User: What chemical problem does this site on a MerR family transcriptional regulator from Lactobacillaceae pose for a minibinder?

Target: MQIGEFSRQTDLTIDTLRYYEEVGLLRPTRTAGNHRQYQSKDIDWVNFLKRLKQTGMSIRNMQRYAQLRYIGNQTIPERLILLQKQEAQLNDLMVATQANLDFLHQKMTTYHEMQESDFESH

Starting binder: DKEIKEELAKKIREVEEKIDRLEKLKEIVISLYDSGSDSSDDNVDFLDRIFDRLDEYEEFLREFLRELKALYDELVE

The two are predicted to dock like this:
Amino acid sequence: MQIGEFSRQTDLTIDTLRYYEEVGLLRPTRTAGNHRQYQSKDIDWVNFLKRLKQTGMSIRNMQRYAQLRYIGNQTIPERLILLQKQEAQLNDLMVATQANLDFLHQKMTTYHEMQESDFESH
Amino acid sequence: DKEIKEELAKKIREVEEKIDRLEKLKEIVISLYDSGSDSSDDNVDFLDRIFDRLDEYEEFLREFLRELKALYDELVE
């Protein structure tokens, strides 16, 4: 598929896709007419890149991961290390979110108990 | 290769468990909306922010899981 359809399927602007190519995150092939050509597997790759960016991975680390991916499967241990570091940061945020949710859950339970007590006093 | 393959399989299972736990947390948030219909707007805004963060984390974990499985499959060659 060409860049227009790829932009629609990935929900990224054409300018963003050109930037990804410029910085080495995405390496489309070229048709005989010199048009960028993307494969369906590139959709999955771009969706993963979007999540890395949204979760705060630096552009430098994203470039490093992409470089390692293009070298081959010998780099899988280093790629796994990079992914585990990103997951660990998000896990800390998830733990904090769980604590906030537990606190609110307790607060709502207490509120309902107080409402029941008011009914009984009448 | 075998050690790395086992490490990937373990990580895949761990991520799958995190996704399952995260879906259960989202169910708790939904129940708080239902039980808190008379709650202040501040509680609703807080629940919205919690749900959005859980949803973003779930989306990351699902893409992370897909990449882990792709790495696992690369080691089969």

Advisor: The site is a long helical surface that mixes greasy and charged side chains. The binder's two helices must cover target residues such as Ile76, Leu83, Leu90 and Leu101 while accommodating Arg51 and Glu87, whose charges are costly to bury without partners. All structures and binding effects described here come from computation, not experiment.

User: The first round shortens binder Glu7 with Glu7Asp. What happens?

Advisor: The variant is expected to be a weaker binder, so the starting design remains the reference, the best so far. Glu7, in the first helix, lies against target Leu80. Aspartate keeps the charge but may lack the reach, although no reliable pose emerges to check this.

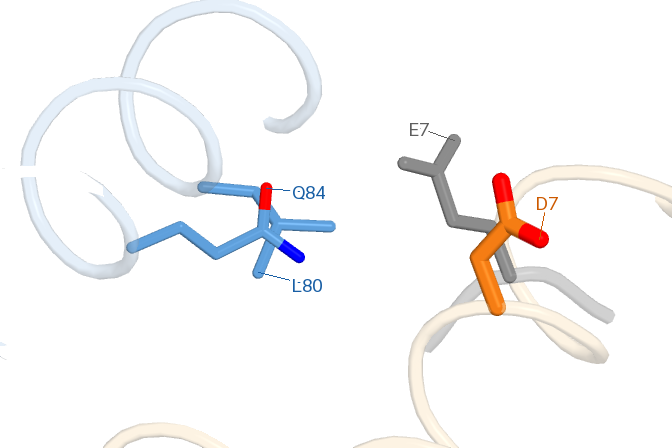
Glu7Asp near target Leu80 and Gln84, with the old side chain gray, the new one orange and target residues blue. In every panel, a dashed line is a polar contact in that particular model; the text counts only contacts that most of the models share.

User: What about Glu56Ile with Phe64Leu, in the second helix?

Advisor: A much stronger binder is expected, and this becomes the reference. Glu56 has no stable partner, whereas isoleucine rests against target Gln54. Leu64 keeps phenylalanine's contacts with target Leu83 and Glu87 using less bulk. Elsewhere, binder Tyr57 gains target Leu93, and binder Glu59 stops packing against target Arg51. Better nonpolar fit is plausible, but neither mutation can be credited alone.

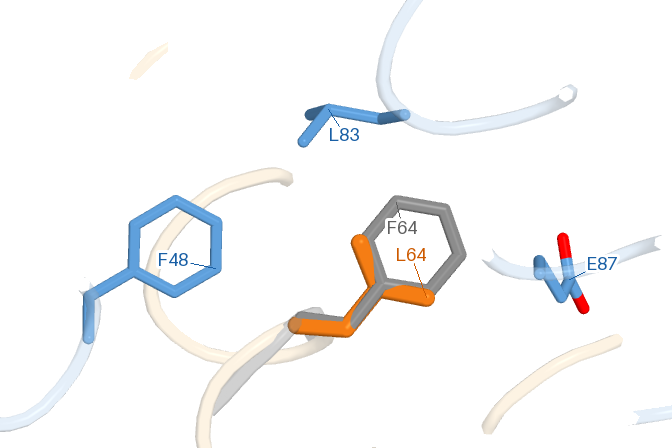
Phe64Leu with target Phe48, Leu83 and Glu87.

User: And Leu8Gly with Phe60Val?

Advisor: This pair is expected to make a far weaker binder and is dropped. In the reference, Leu8 covers target Leu80, while Phe60 sits among target Arg51, Thr55, Gln86, Glu87 and Leu90. The variant cannot be placed with confidence. Valine probably underfills the ring's space, and glycine may loosen the first helix, but their effects are not separated.

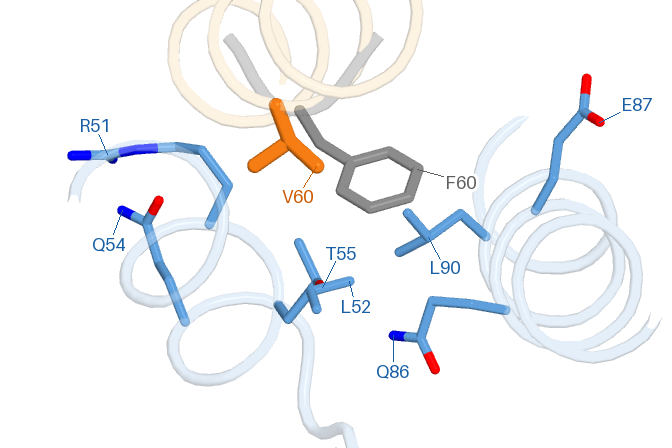
Phe60Val laid onto the earlier design's pose, with target residues including Arg51, Thr55, Gln86 and Leu90.

User: How do Leu64Ala and Leu68Ala fare together?

Advisor: The expectation is a much weaker binder, so both leucines stay. Leu64 meets target Leu83 and Glu87, and Leu68 grazes target Leu80 and Leu83. There is no dependable pose for the variant, but two methyl groups would presumably leave this hydrophobic patch poorly covered.

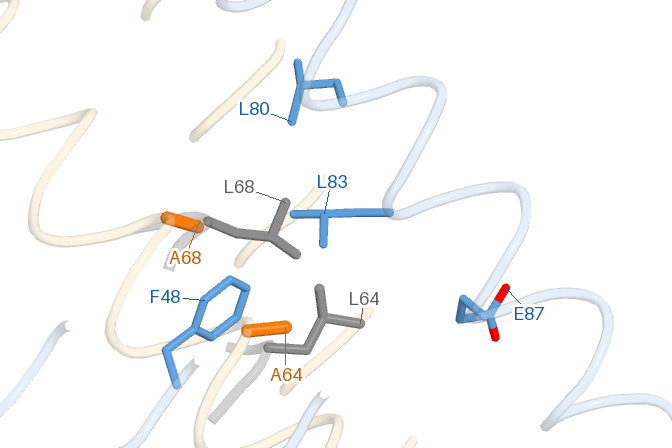
Leu64Ala and Leu68Ala with target Phe48, Leu80, Leu83 and Glu87.

User: What does Lys18His do in the first helix?

Advisor: It is expected to give a weaker binder, and the reference holds. Lysine forms a salt bridge with target Glu87 and a hydrogen bond to target Asn91. Histidine touches and hydrogen-bonds to Glu87, but being shorter and mostly neutral, it probably replaces lysine only in part. Binder Glu63 also loses target Asn47, and binder Glu74 its salt bridge to target Arg79.

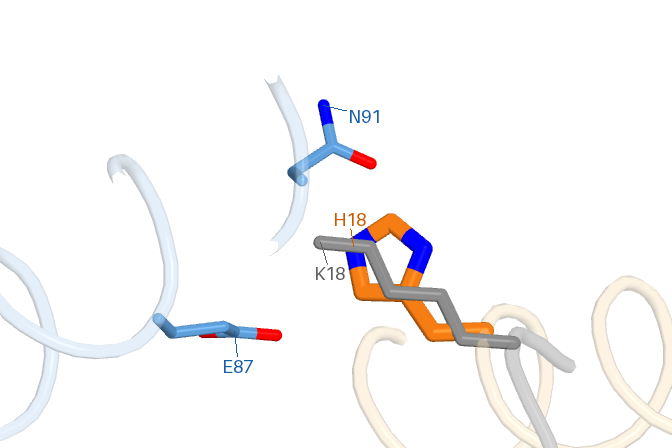
Lys18His with target Glu87 and Asn91.

User: And Lys11Ser, two turns earlier?

Advisor: This design is expected to be a stronger binder and takes over as the reference. Lysine only brushes target Leu80 and Gln84, whereas serine hydrogen-bonds to Gln84. A short hydroxyl side chain may suit this spot because it gives up little flexibility to make that bond.

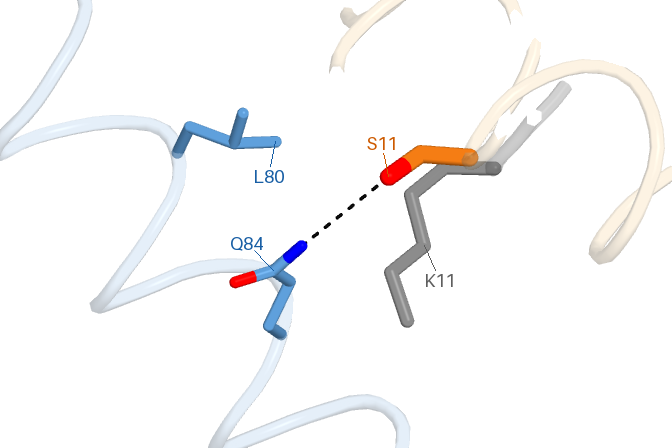
Lys11Ser with target Leu80 and Gln84.

User: This round combines Ser35Ala and Leu71Phe. What follows?

Advisor: A far weaker binder is expected, so neither is kept. Ser35, ending the first helix, skims target Met108, and Leu71, in the second, leans on target Ile76. The variant has no trustworthy placement, and this round alone cannot apportion the loss.

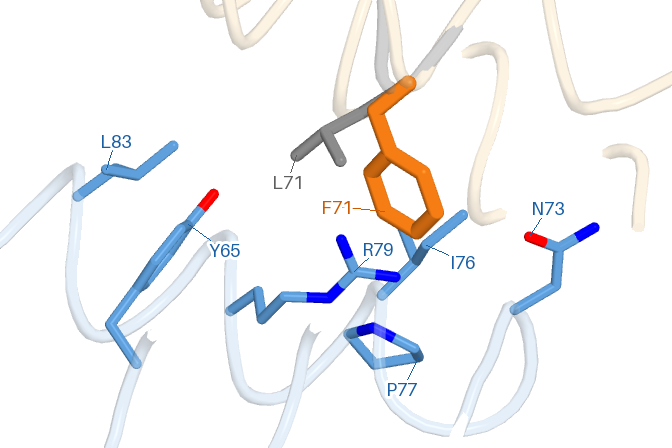
Leu71Phe laid onto the earlier design's pose, with target residues including Tyr65, Ile76 and Arg79.

User: What about Ser37Arg, in the binder's loop?

Advisor: Predicted binding is about the same, and the reference stays. Neither side chain makes lasting contact with the target, so the new charge apparently finds no partner.

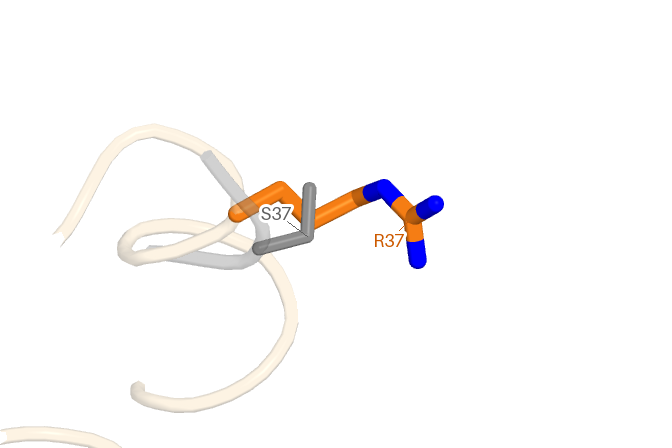
Ser37Arg, with no target residue close enough to draw.

User: And Ser37Arg together with Glu59Ala?

Advisor: The pair is expected to bind about as well as the reference and is not adopted. Arg37 again has no partner. In the second helix, Glu59's salt bridge with target Arg51 gives way to alanine packing against that residue. The bridge seems dispensable, perhaps because water competes for both charges.

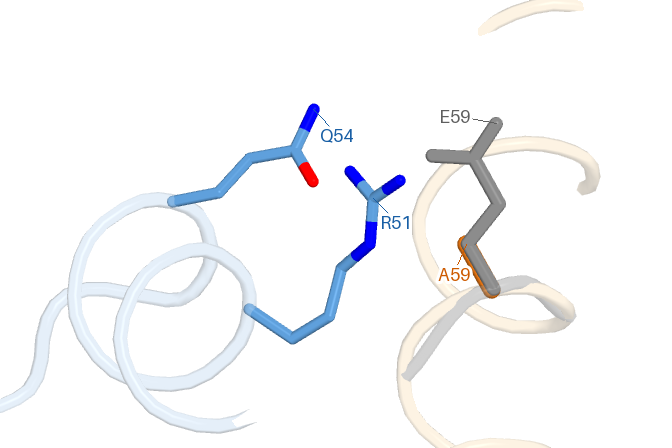
Glu59Ala with target Arg51 and Gln54.

User: What does Leu71Phe do alone?

Advisor: By itself it is expected to produce a much weaker binder, so leucine stays. The ring keeps target Ile76 and adds Pro77 and Leu80, while binder Phe60 gains target Leu52. However, hydrogen bonds from binder Glu7 to target Gln84 and from binder Glu67 to target Tyr65 disappear, as does binder Arg66's packing against target Asp44. The extra bulk may shift the helices off their polar partners. This mutation could also account for the earlier result with Ser35Ala.

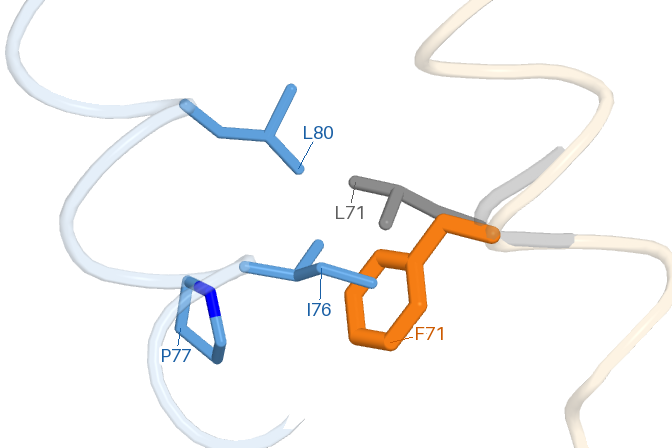
Leu71Phe with target Ile76, Pro77 and Leu80, the old binder laid onto the new pose.

User: How about Lys24Arg, in the first helix?

Advisor: No real change in binding is expected, and lysine is retained. One positive side chain replaces another, and neither engages the target steadily.

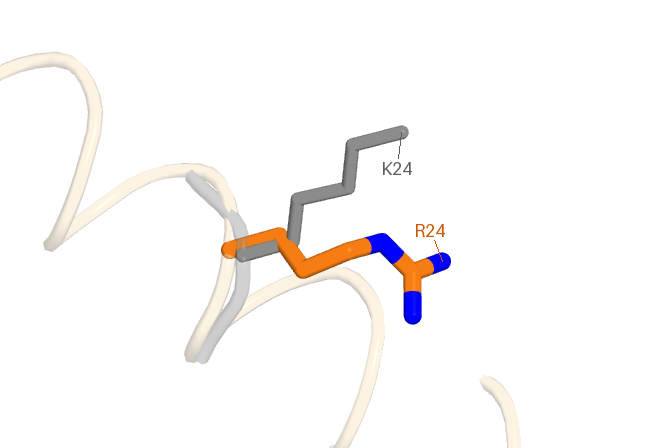
Lys24Arg, with no target residue within drawing range.

User: And Asn43Ile, early in the second helix?

Advisor: Expected binding stays level, leaving the reference in place. Asparagine only just reaches target Leu104, and isoleucine makes no persistent contact, so its greasy surface seems to go unused.

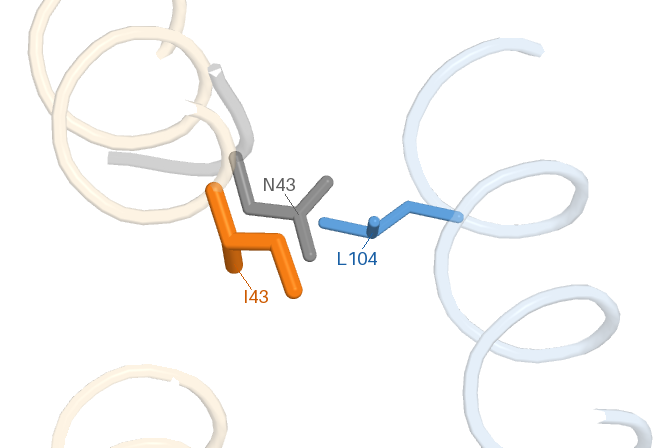
Asn43Ile with target Leu104.

User: What happens with Glu14Ser, in the first helix?

Advisor: The result is expected to be a stronger binder, making it the new reference. Glu14 has no steady contact, but serine hydrogen-bonds to target Glu87. Replacing a negative charge near that carboxylate with a donor may also ease repulsion. Binder Val15 now meets Glu87, and binder Ile28 and Leu32 reach target Leu101. In exchange, binder Ile50 leaves Leu101, and binder Glu7 releases target Leu80 and Gln84, which suggests that lost reach does not fully explain Glu7Asp.

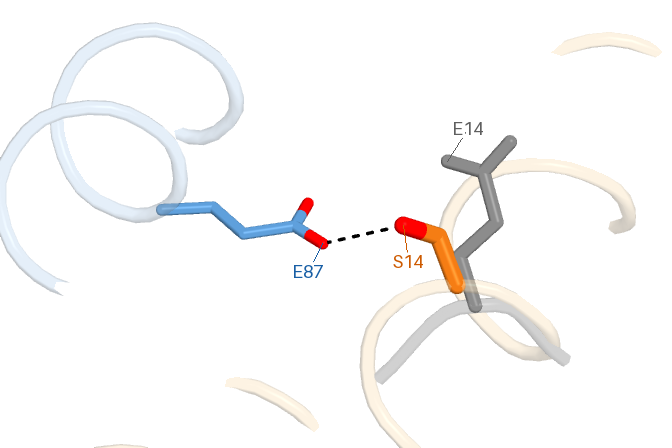
Glu14Ser with target Glu87.

User: What about Arg21Glu with Ser40Glu?

Advisor: A comparable binder is expected, and neither mutation is carried forward. Arg21, in the first helix, lies along target Met94, which glutamate hardly reaches, while loop position 40 stays unengaged. Target Leu101 regains binder Ile50 but loses binder Ile28 and Leu32. The contacts do not show why these losses cost so little.

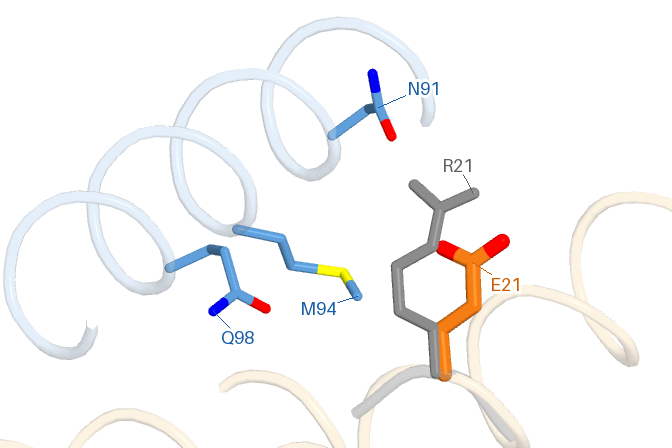
Arg21Glu with target Asn91, Met94 and Gln98.

User: How does Glu59Phe fare?

Advisor: It is expected to be a weaker binder, so glutamate remains. Phenylalanine preserves the packing against target Arg51 but loses the salt bridge. Since alanine gives up that bridge without evident cost in an earlier round, the likelier problem is a large nonpolar ring in polar surroundings.

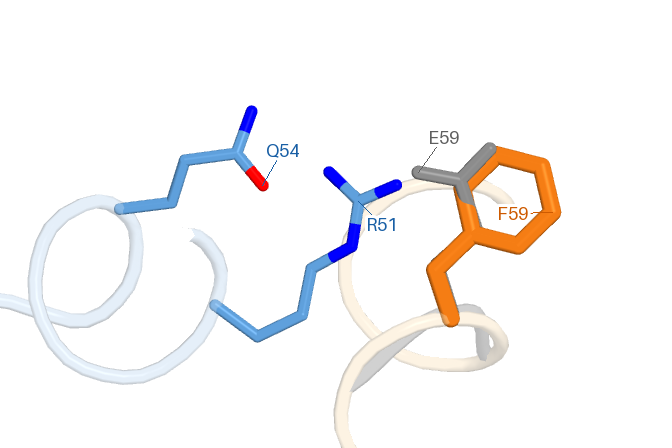
Glu59Phe with target Arg51 and Gln54.

User: And Ile28Val, in the first helix?

Advisor: Binding is predicted to be essentially unchanged, and the reference stands. Both branched side chains contact target Leu101, so isoleucine's extra carbon appears to add little.

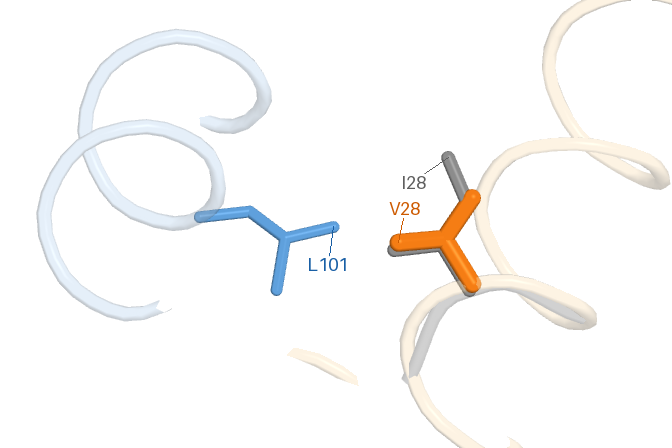
Ile28Val with target Leu101.

User: Which design comes out best overall?

Advisor: The one carrying Lys11Ser, Glu14Ser, Glu56Ile and Phe64Leu. It is expected to be a much stronger binder than the starting design, and its interface is modelled with confidence.

Final binder: DKEIKEELAKSIRSVEEKIDRLEKLKEIVISLYDSGSDSSDDNVDFLDRIFDRLDIYEEFLRELLRELKALYDELVE

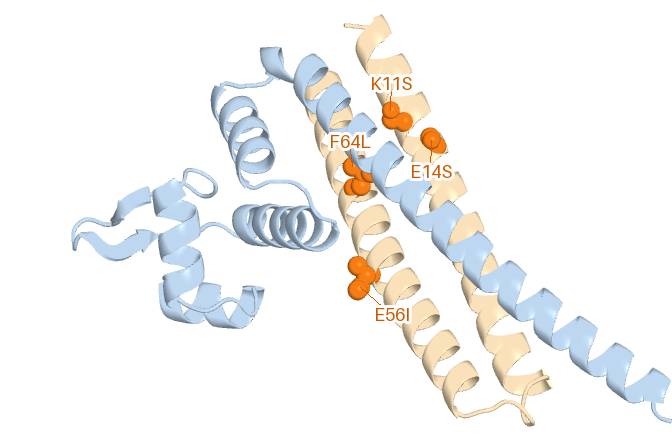
The whole final complex, with the target pale blue, the binder pale orange and side chains that differ from the start as orange spheres.

User: So what does this target want from a binder?

Advisor: The predictions favor a closely fitted hydrophobic strip on the binder's second helix: Phe60 between target Arg51 and Leu90, Leu64 and Leu68 against target Leu83, Leu71 against target Ile76, and Ile56 beside target Gln54. Of these, only position 71 is tested alone. The model extends the strip through binder Tyr57, Val29, Leu32, Phe46 and Leu47, all untested, along the target from Leu90 to Met108.

On the first helix, they favor small hydrogen-bond donors at positions 11 and 14, facing target Gln84 and Glu87, with Lys18 supplying a positive partner for Glu87. The changes tried in the loop and at binder positions 21, 24, 28 and 43 make little predicted difference.

They disfavor phenylalanine at binder positions 59 and 71, histidine at 18, aspartate at 7, and shrinking Leu8 with Phe60 or Leu64 with Leu68. The favored side chains cover the target's greasy patches while leaving the neighboring polar pairs intact.